# Side-chain changes in an antibody Fv against HypA

The site on hydrogenase maturation factor HypA posed a mixed chemical problem. Its helices and loops placed nonpolar side chains, which favor burial, among acidic ones, which are costly to remove from water without a polar partner.

Target sequence: MHELSLIEALIEELDNQSKSNEWGKILKVNLKVGAMRQVIPEVMVFAFQVATEGTFLDGAKLELDVVPIRWKCRTCGKEWSEEKATTGLCEECGSVDVELLNGMELEIESLEVEDINVTEN

Starting Fv: VH: EVQLVESGGGLVQPGGSLRLSCAASGFTFSSYDMNWVRQAPGKGLEWVSWISSSGSTIYYADSVKGRFTISRDNAKNSLSLQMNSLRDEDTAVYYCARFVYSRLSGGEGVWGQGTTVTVSS VL: DIQMTQSPSSVSASVGDRVTITCRASQGIDYALAWYQQKPGKAPKFLIYAASKLQSGVPSRFSGSGSGTDFTLTISSLQPEDFATYYCLQYYFPPYTFGGGTKVEIK

This is the structural model for those sequences.
């Protein structure tokens, strides 16, 4: 999935949640993204900026938390983490029988919204 | 009506400086990212610079980086391009432009009529 | 930097002809591609954004397609007012880059 498609899906989800919860203006979005998705963080942040112009998200900031790839060897049980996609070979026992534990995340970690009490007072 | 009007072009010697301005009207200027694009005589279009709606994020073409400074004043609905250390190859018609990136932003693309910069001995 | 290779550089065509213009990006740009029309002495005019979405007021004879690296602008039945130079632009990530342009001329 490309960065622009992911950003459009994020904006649609934020629109739905904002309407459902009657939030004030969203100021910041923290997004958890798995490293196995192989997105370019700068491109994701830029895509968010240009896709939100003139919308309810105008001026909002996107920050990414890239989750490392984590493997488990099914042969010896060793677990390890990697910063970038590899073929997943167990260094402990040499097995290619490994399981991906983390690295495919795509979820809103947190939001910063404008304080309604400040805007109402 | 949505309108962009450039000004400040003229004849300048190599090594000189010039400041271009772009007056925006007919839309909420502070909600949109803005661009400068140039076109040398008989040549194609060349993107020059981009500035985010708030002014917090800026990008330049490599050919102008370090010599040109884009800025905006959202209270006055104006975009500016400060051009220093001008060279012969900077001779062009300069356009300010609002691009369209996404169906979500709800805007139309808008270009000014351009202002001519001539760098000549 | 992302390079845009636009072809052909010119095409000679008659009113009513189907005209196809292509742009190729040096790397994947998803659908972050726009098409512009420019007549001599005039500012460029937006035609298409997001590879295939028509700008408001653009005639339906214009269409765009493609994603990734290969993109096409098609004029299904050329009209007298369509004789102009056409440019693609990638806006995937700065620096933004235009194709070299395609001049559509009357035969």
């Amino acid at each position: 999935m490309h960065e622009l498609s992911l950003i459009e899906a994020l904006i649609e989800e934020l629109d739905n949640q904002s309407k459902s919860n009657e939030w004030g203006k969203i100021l910041k979005v923290n997004l958890k993204v798995g490293a196995m998705r192989q997105v370019i963080p700068e491109v994701m942040v830029f895509a968010f900026q240009v896709a939100t112009e003139g919308t309810f998200l105008d001026g909002a900031k996107l920050e990414l938390d890239v989750v490392p790839i984590r493997w488990k060897c099914r042969t010896c049980g060793k677990e390890w983490s990697e910063e970038k996609a590899t073929t997943g070979l167990c260094e402990e026992c040499g097995s290619v029988d490994v399981e991906l534990l983390n690295g495919m995340e795509l979820e809103i970690e947190s939001l910063e919204v404008e304080d309604i009490n400040v805007t109402e007072n | 009506e949505v309108q962009l009007v450039e000004s400040g072009g003229g004849l300048v010697q190599p090594g000189g400086s010039l400041r271009l301005s772009c007056a925006a009207s007919g839309f909420t200027f502070s909600s949109y990212d803005m661009n400068w694009v140039r076109q040398a005589p008989g040549k194609g279009l060349e993107w020059v610079s981009w500035i985010s709606s708030s002014g917090s994020t800026i990008y330049y073409a490599d050919s102008v980086k370090g010599r040109f400074t884009i800025s905006r004043d959202n209270a006055k609905n104006s975009l500016s391009l400060q051009m220093n250390s001008l060279r012969d190859e900077d001779t062009a018609v300069y356009y300010c432009a609002r691009f369209v990136y996404s169906r979500l932003s709800g805007g139309e693309g808008v270009w000014g009529q351009g202002t001519t910069v001539t760098v000549s001995s | 930097d992302i390079q845009m290779t636009q072809s052909p550089s010119s095409v000679s065509a008659s009113v009513g002809d189907r005209v196809t213009i292509t742009c190729r990006a040096s790397q994947g740009i998803d659908y972050a591609l726009a098409w512009y029309q420019q007549k001599p002495g005039k500012a460029p005019k937006f035609l298409i954004y997001a590879a295939s979405k028509l700008q408001s007021g653009v005639p339906s004879r214009f269409s765009g397609s493609g994603s990734g690296t290969d993109f096409t602008l098609t004029i299904s039945s050329l009209q007298p007012e369509d004789f102009a130079t056409y440019y693609c632009l990638q806006y995937y990530f700065p620096p933004y880059t235009f194709g070299g342009g395609t001049k559509v001329e009357i035969k």

All structures and outcomes here were predicted by computer, and none was measured in an assay. Residues are numbered sequentially along each chain.

## 1. Light-chain Phe93

With light-chain phenylalanine 93 changed to serine, predicted binding became far worse than in the starting design. The ring had rested against target Glu42, Val43 and Phe46, a surface that serine was probably too small and polar to cover. The mutant could not be placed reliably, and the start remained the working design.

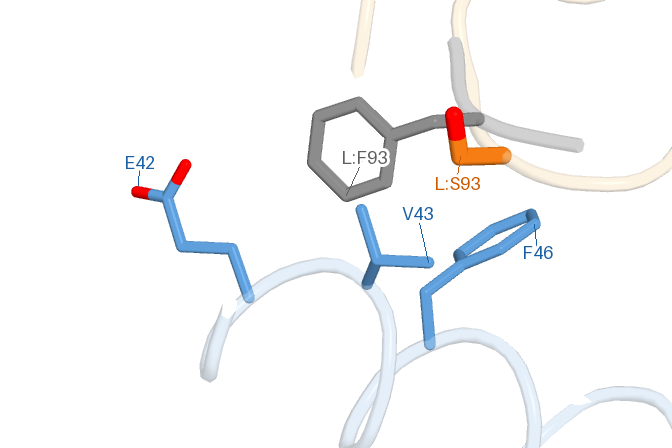
Light-chain phenylalanine 93 (gray) to serine (orange), laid onto the earlier pose, with target Glu42, Val43 and Phe46 (blue). Each close-up shows one of several predicted models, with close polar atoms joined by dashes; a bond that most other predictions lack is treated as absent in the text.

## 2. Heavy-chain Ser31 and light-chain Asp30

Once heavy-chain serine 31 to threonine and light-chain aspartate 30 to serine were introduced, the modelled interaction weakened sharply, leaving no dependable pose. Ser31 had hydrogen-bonded to target Gly54 and Asp58, and Asp30 to the backbone of target Leu4 and Ser5. Either change could have been responsible.

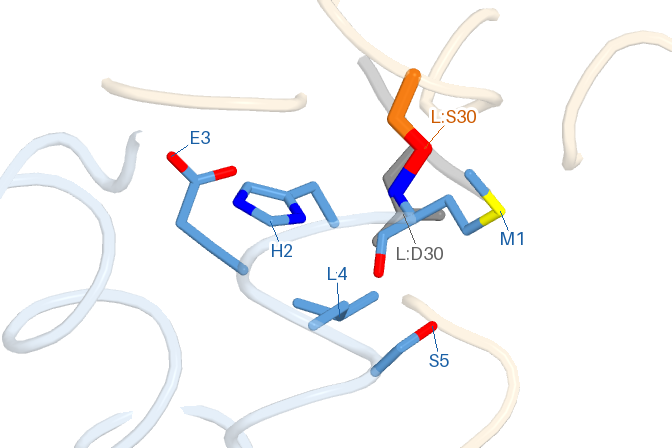
Light-chain aspartate 30 to serine, beside target Met1 through Ser5.

## 3. Light-chain Tyr96

Changing light-chain tyrosine 96 to valine was predicted to impair recognition severely. Tyrosine had lain against target Phe46, which the short, branched valine presumably could not reach as well. The mutant's placement was uncertain.

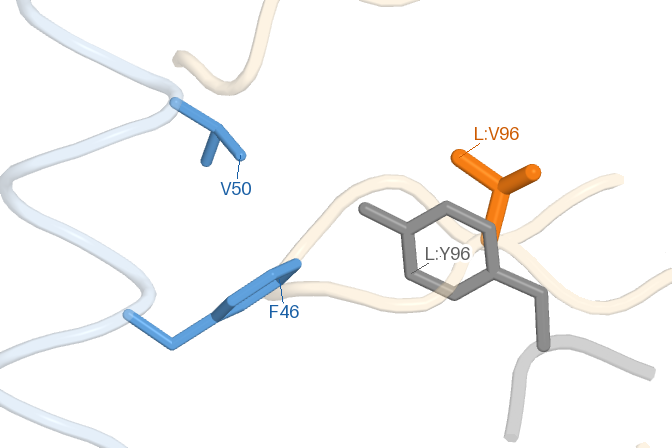
Light-chain tyrosine 96 to valine, laid onto the earlier pose, with target Phe46 and Val50.

## 4. Heavy-chain Tyr101 and light-chain Tyr96

Heavy-chain tyrosine 101 to phenylalanine with light-chain tyrosine 96 to phenylalanine was a predicted improvement, and the mutant became the working design. Phe101 kept contact with target Val50 but left Glu53, while Phe96 still met target Phe46. Heavy-chain Ser102 gained a hydrogen bond to the backbone of target Ala51. Shedding hydroxyls may have suited these nonpolar neighbors, although this mutant did not separate the two changes.

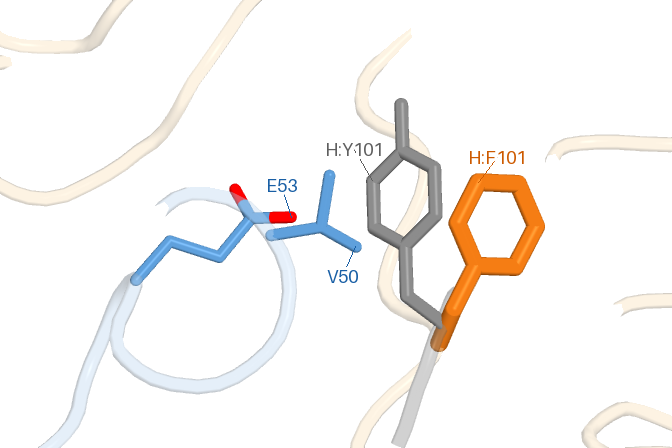
Heavy-chain tyrosine 101 to phenylalanine, with target Val50 and Glu53.

## 5. Heavy-chain Ser52 and light-chain Tyr91

For heavy-chain serine 52 to glutamine with light-chain tyrosine 91 to leucine, computed binding improved, and both changes were carried forward. The longer glutamine settled against target Gln49, which serine had only grazed; light-chain position 91 remained marginal to target Phe46. Heavy-chain Phe101 now reached Phe46 too, and heavy-chain Arg103 and Leu104 met target Glu8. The benefit may have been partly indirect and could not be assigned to either change.

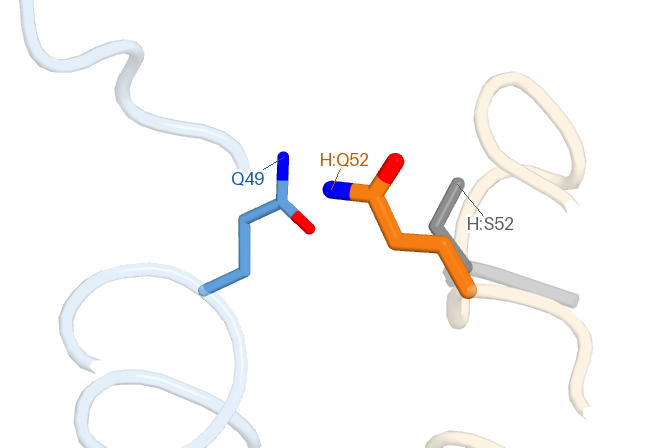
Heavy-chain serine 52 to glutamine, with target Gln49.

## 6. Light-chain Asp30 and Phe93

Once light-chain aspartate 30 to serine and phenylalanine 93 to serine were combined, the predicted interaction weakened greatly, with no trustworthy pose. Asp30 had hydrogen-bonded to target Leu4 and Ser5, and Phe93 had covered target Glu42, Val43 and Phe46. Judging from mutant 1, losing the ring may have been enough.

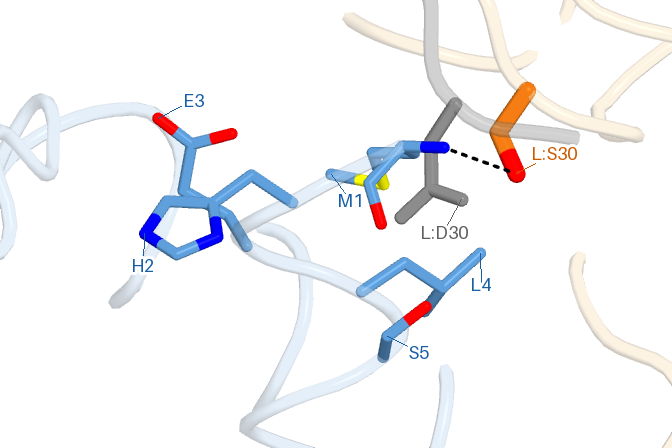
Light-chain aspartate 30 to serine, with target Met1 through Ser5.

## 7. Light-chain Tyr92 and Phe93

With light-chain tyrosine 92 to aspartate and phenylalanine 93 to threonine, recognition was expected to deteriorate steeply. Tyr92 had hydrogen-bonded to target Glu3 and, like Phe93, touched target Val43. The pair removed adjacent rings and may have set a carboxylate against Glu3, but the complex was too uncertain to confirm this.

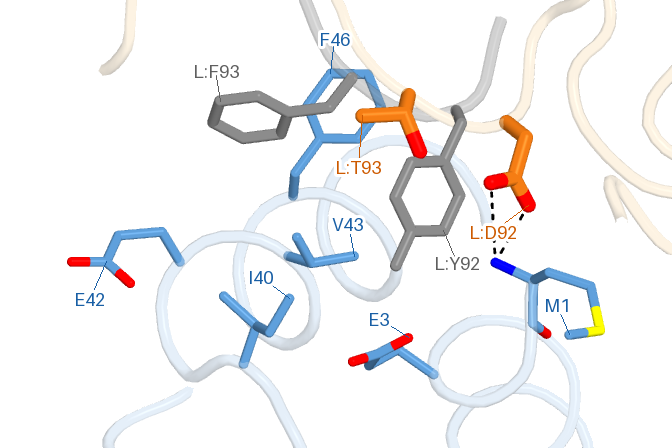
Light-chain tyrosine 92 to aspartate and phenylalanine 93 to threonine, with target Glu3, Glu42, Val43 and Phe46.

## 8. Heavy-chain Ser31 and light-chain Phe93

Heavy-chain serine 31 to glutamine with light-chain phenylalanine 93 to tryptophan was a large predicted setback. No reliable arrangement emerged. Glutamine may have disrupted serine's hydrogen bonds to target Gly54 and Asp58, or tryptophan may have been too bulky beside target Val43 and Phe46.

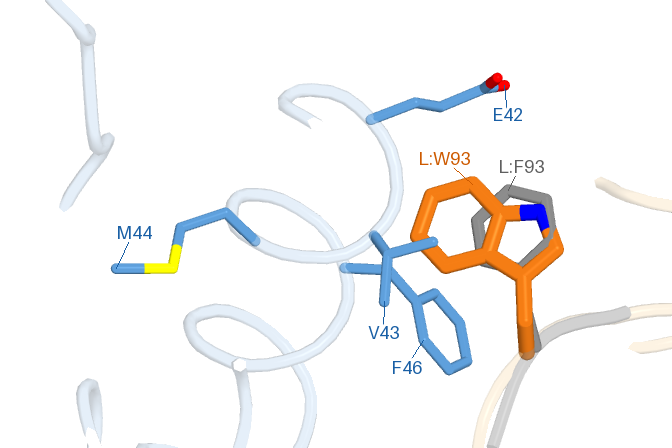
Light-chain phenylalanine 93 to tryptophan, laid onto the earlier pose, with target Glu42, Val43, Met44 and Phe46.

## 9. Light-chain Phe96

When it came to light-chain phenylalanine 96 to tyrosine, modelled binding worsened. The ring still met target Phe46, but heavy-chain Phe101 lost that contact, heavy-chain Gln52 left target Gln49, and heavy-chain Ser31 lost its bond to target Asp58. This reversal isolated the hydroxyl as unfavorable, perhaps because it disturbed the fit around Phe46.

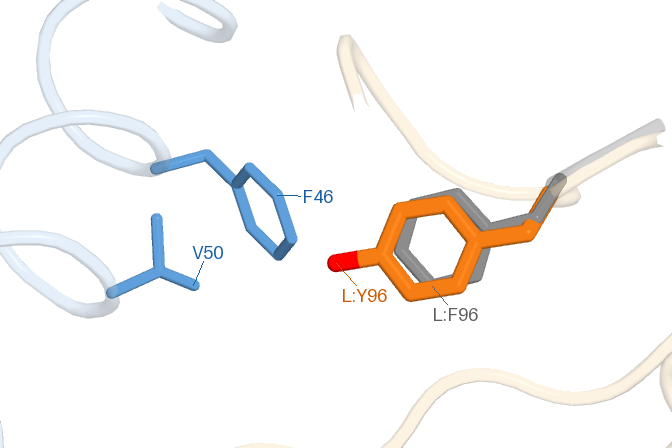
Light-chain phenylalanine 96 to tyrosine, with target Phe46 and Val50.

## 10. Heavy-chain Leu104 and light-chain Phe93

Once heavy-chain leucine 104 to histidine and light-chain phenylalanine 93 to isoleucine were made, the computed interaction became much weaker. Histidine stayed against target Glu8 but lost Ile11, and isoleucine kept target Glu42 and Val43 but lost Phe46. Each gave up a hydrophobic partner, so either or both could have mattered.

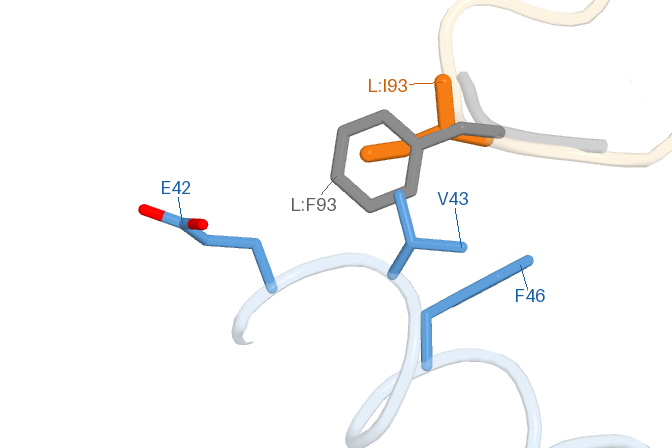
Light-chain phenylalanine 93 to isoleucine, with target Glu42, Val43 and Phe46.

## 11. Light-chain Phe96

Changing light-chain phenylalanine 96 to arginine was predicted to worsen recognition. Arginine only brushed target Phe46 and Val50, and heavy-chain Phe101 also drew away from Phe46. A charged, flexible side chain seemed a poor substitute for the ring, despite new contacts elsewhere, such as heavy-chain Trp50 with target Val50.

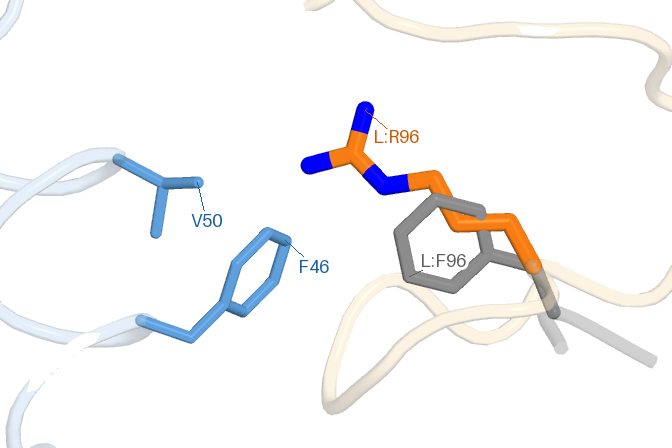
Light-chain phenylalanine 96 to arginine, with target Phe46 and Val50.

## 12. Light-chain Pro94

Light-chain proline 94 to tryptophan was a major setback in the prediction, which gave no credible pose. Proline had sat against target Phe46. Tryptophan may have crowded that spot or relaxed a loop shape that proline's rigid ring maintained.

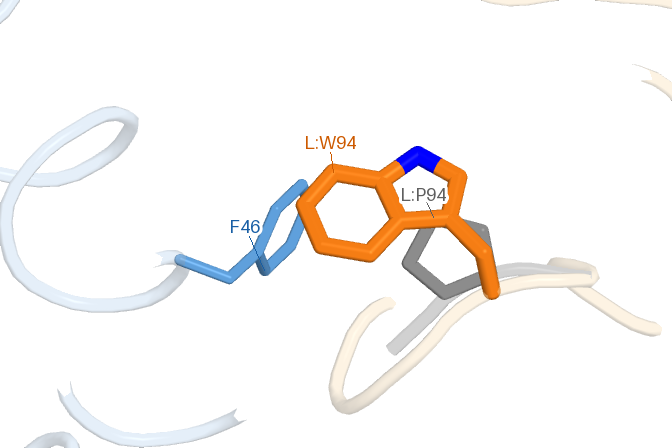
Light-chain proline 94 to tryptophan, laid onto the earlier pose, with target Phe46.

## 13. Heavy-chain Asp33

For heavy-chain aspartate 33 to serine, predicted binding improved, and the change joined the working design. Aspartate had held its negative charge close to target Glu53. Serine kept the backbone hydrogen bond with that residue and formed a further bond to it, while heavy-chain Tyr32 regained contact with target Gly54. Replacing a repelling charge with a hydroxyl probably explained the gain.

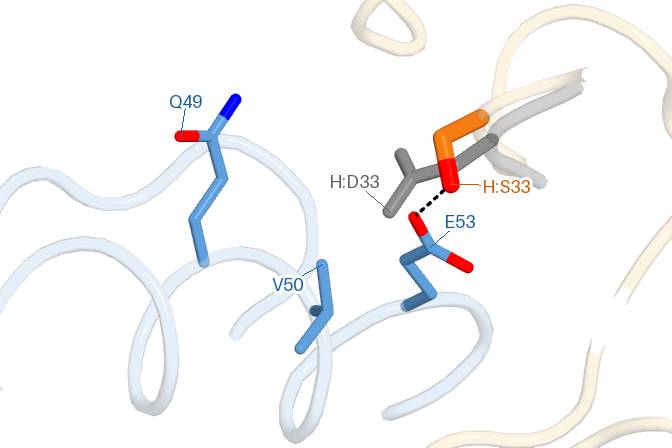
Heavy-chain aspartate 33 to serine, with target Gln49, Val50 and Glu53.

## 14. Heavy-chain Gln52 and Phe101

Once heavy-chain glutamine 52 to serine and phenylalanine 101 to tyrosine were introduced, the modelled interaction stayed about the same, and the working design was retained. Gln52 by now only skimmed target Gln49, as did serine. Tyr101 kept target Val50 but lost Phe46. Unless their effects cancelled, neither reversal mattered much here.

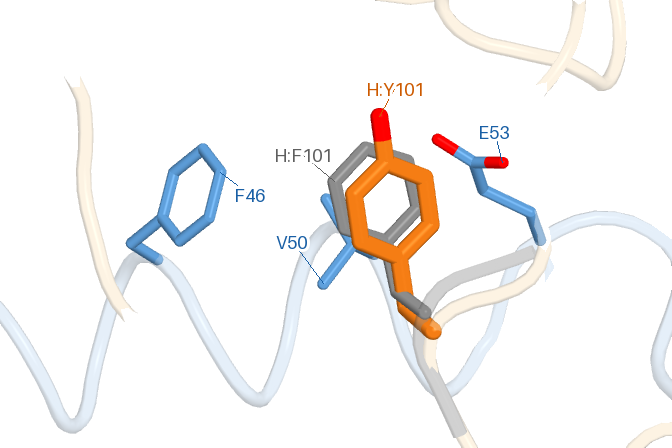
Heavy-chain phenylalanine 101 to tyrosine, with target Phe46, Val50 and Glu53.

## 15. Heavy-chain Leu104 and light-chain Phe96

With heavy-chain leucine 104 to arginine and light-chain phenylalanine 96 to alanine, predicted recognition deteriorated greatly. Arginine formed a salt bridge with target Glu8 but lost Ile11, and alanine left target Phe46 without finding another stable partner. The binder shifted, separating heavy-chain Ser31 from target Asp58 and heavy-chain Tyr32 from target Glu53 and Gly54. The new charge pair apparently could not offset these losses.

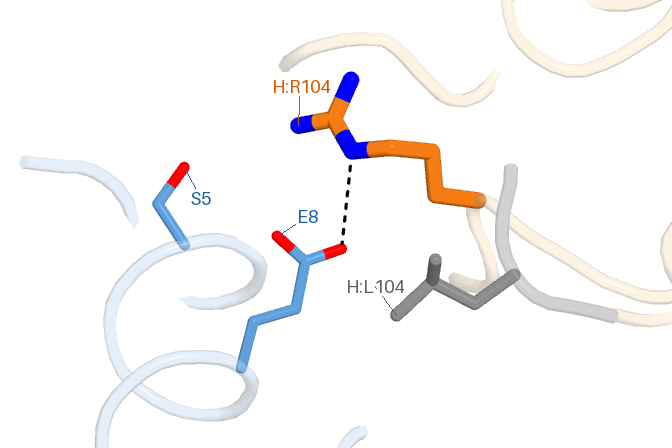
Heavy-chain leucine 104 to arginine, with the old binder laid onto the new pose, beside target Ser5 and Glu8.

## 16. Light-chain Phe96

Light-chain phenylalanine 96 to tryptophan was a computed setback. Tryptophan still met target Phe46, and heavy-chain Tyr59 joined it, but heavy-chain Phe101 lost that contact and light-chain Tyr92 no longer lay against target Glu3. The larger ring may have displaced its neighbors.

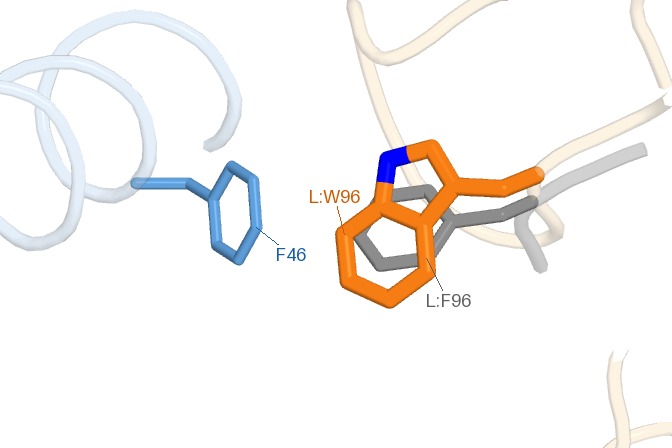
Light-chain phenylalanine 96 to tryptophan, with target Phe46.

## The final design and the target's preferences

Mutant 13 was the best overall, with far better predicted binding than the start and a confidently modelled interface. It carried heavy-chain aspartate 33 to serine, serine 52 to glutamine and tyrosine 101 to phenylalanine, plus light-chain tyrosine 91 to leucine and tyrosine 96 to phenylalanine.

Final Fv: VH: EVQLVESGGGLVQPGGSLRLSCAASGFTFSSYSMNWVRQAPGKGLEWVSWIQSSGSTIYYADSVKGRFTISRDNAKNSLSLQMNSLRDEDTAVYYCARFVFSRLSGGEGVWGQGTTVTVSS VL: DIQMTQSPSSVSASVGDRVTITCRASQGIDYALAWYQQKPGKAPKFLIYAASKLQSGVPSRFSGSGSGTDFTLTISSLQPEDFATYYCLQLYFPPFTFGGGTKVEIK

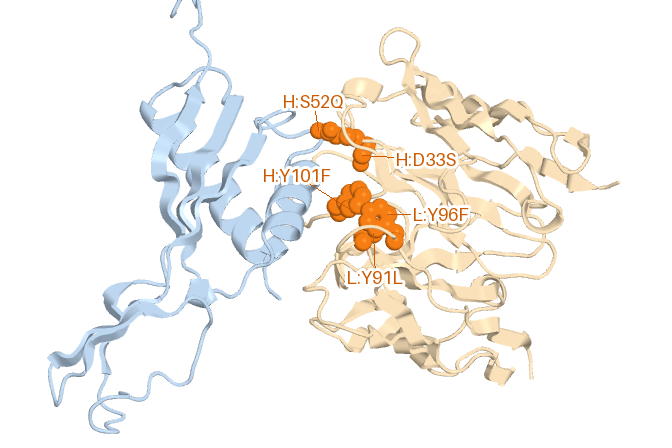
The final complex, with HypA in pale blue, the binder in pale orange and the changed side chains as orange spheres.

The predictions favored a closely fitted nonpolar cluster around target Phe46, built on light-chain Phe93, Pro94 and Phe96 and joined by heavy-chain Trp50 and Phe101. At light-chain 96, phenylalanine outranked tyrosine, tryptophan and arginine, and mutants with small residues there fared far worse. Every mutant lacking light-chain Phe93 also fell steeply, although only serine was tested alone. Heavy-chain 52 and 101 appeared to tolerate their starting residues, and the contribution of light-chain Leu91 was never isolated.

Around that cluster, the predictions favored a small, neutral hydrogen-bonding residue at heavy-chain 33, facing target Glu53. Paired changes gave weaker support for keeping the hydrogen bonds of heavy-chain Ser31 and light-chain Asp30 and Tyr92, and the nonpolar contact of heavy-chain Leu104 with target Ile11. They disfavored negative charge beside target Glu53, and shrinking, enlarging or adding polarity to light-chain Phe93, Pro94 and Phe96 around target Phe46 in any of the ways tried.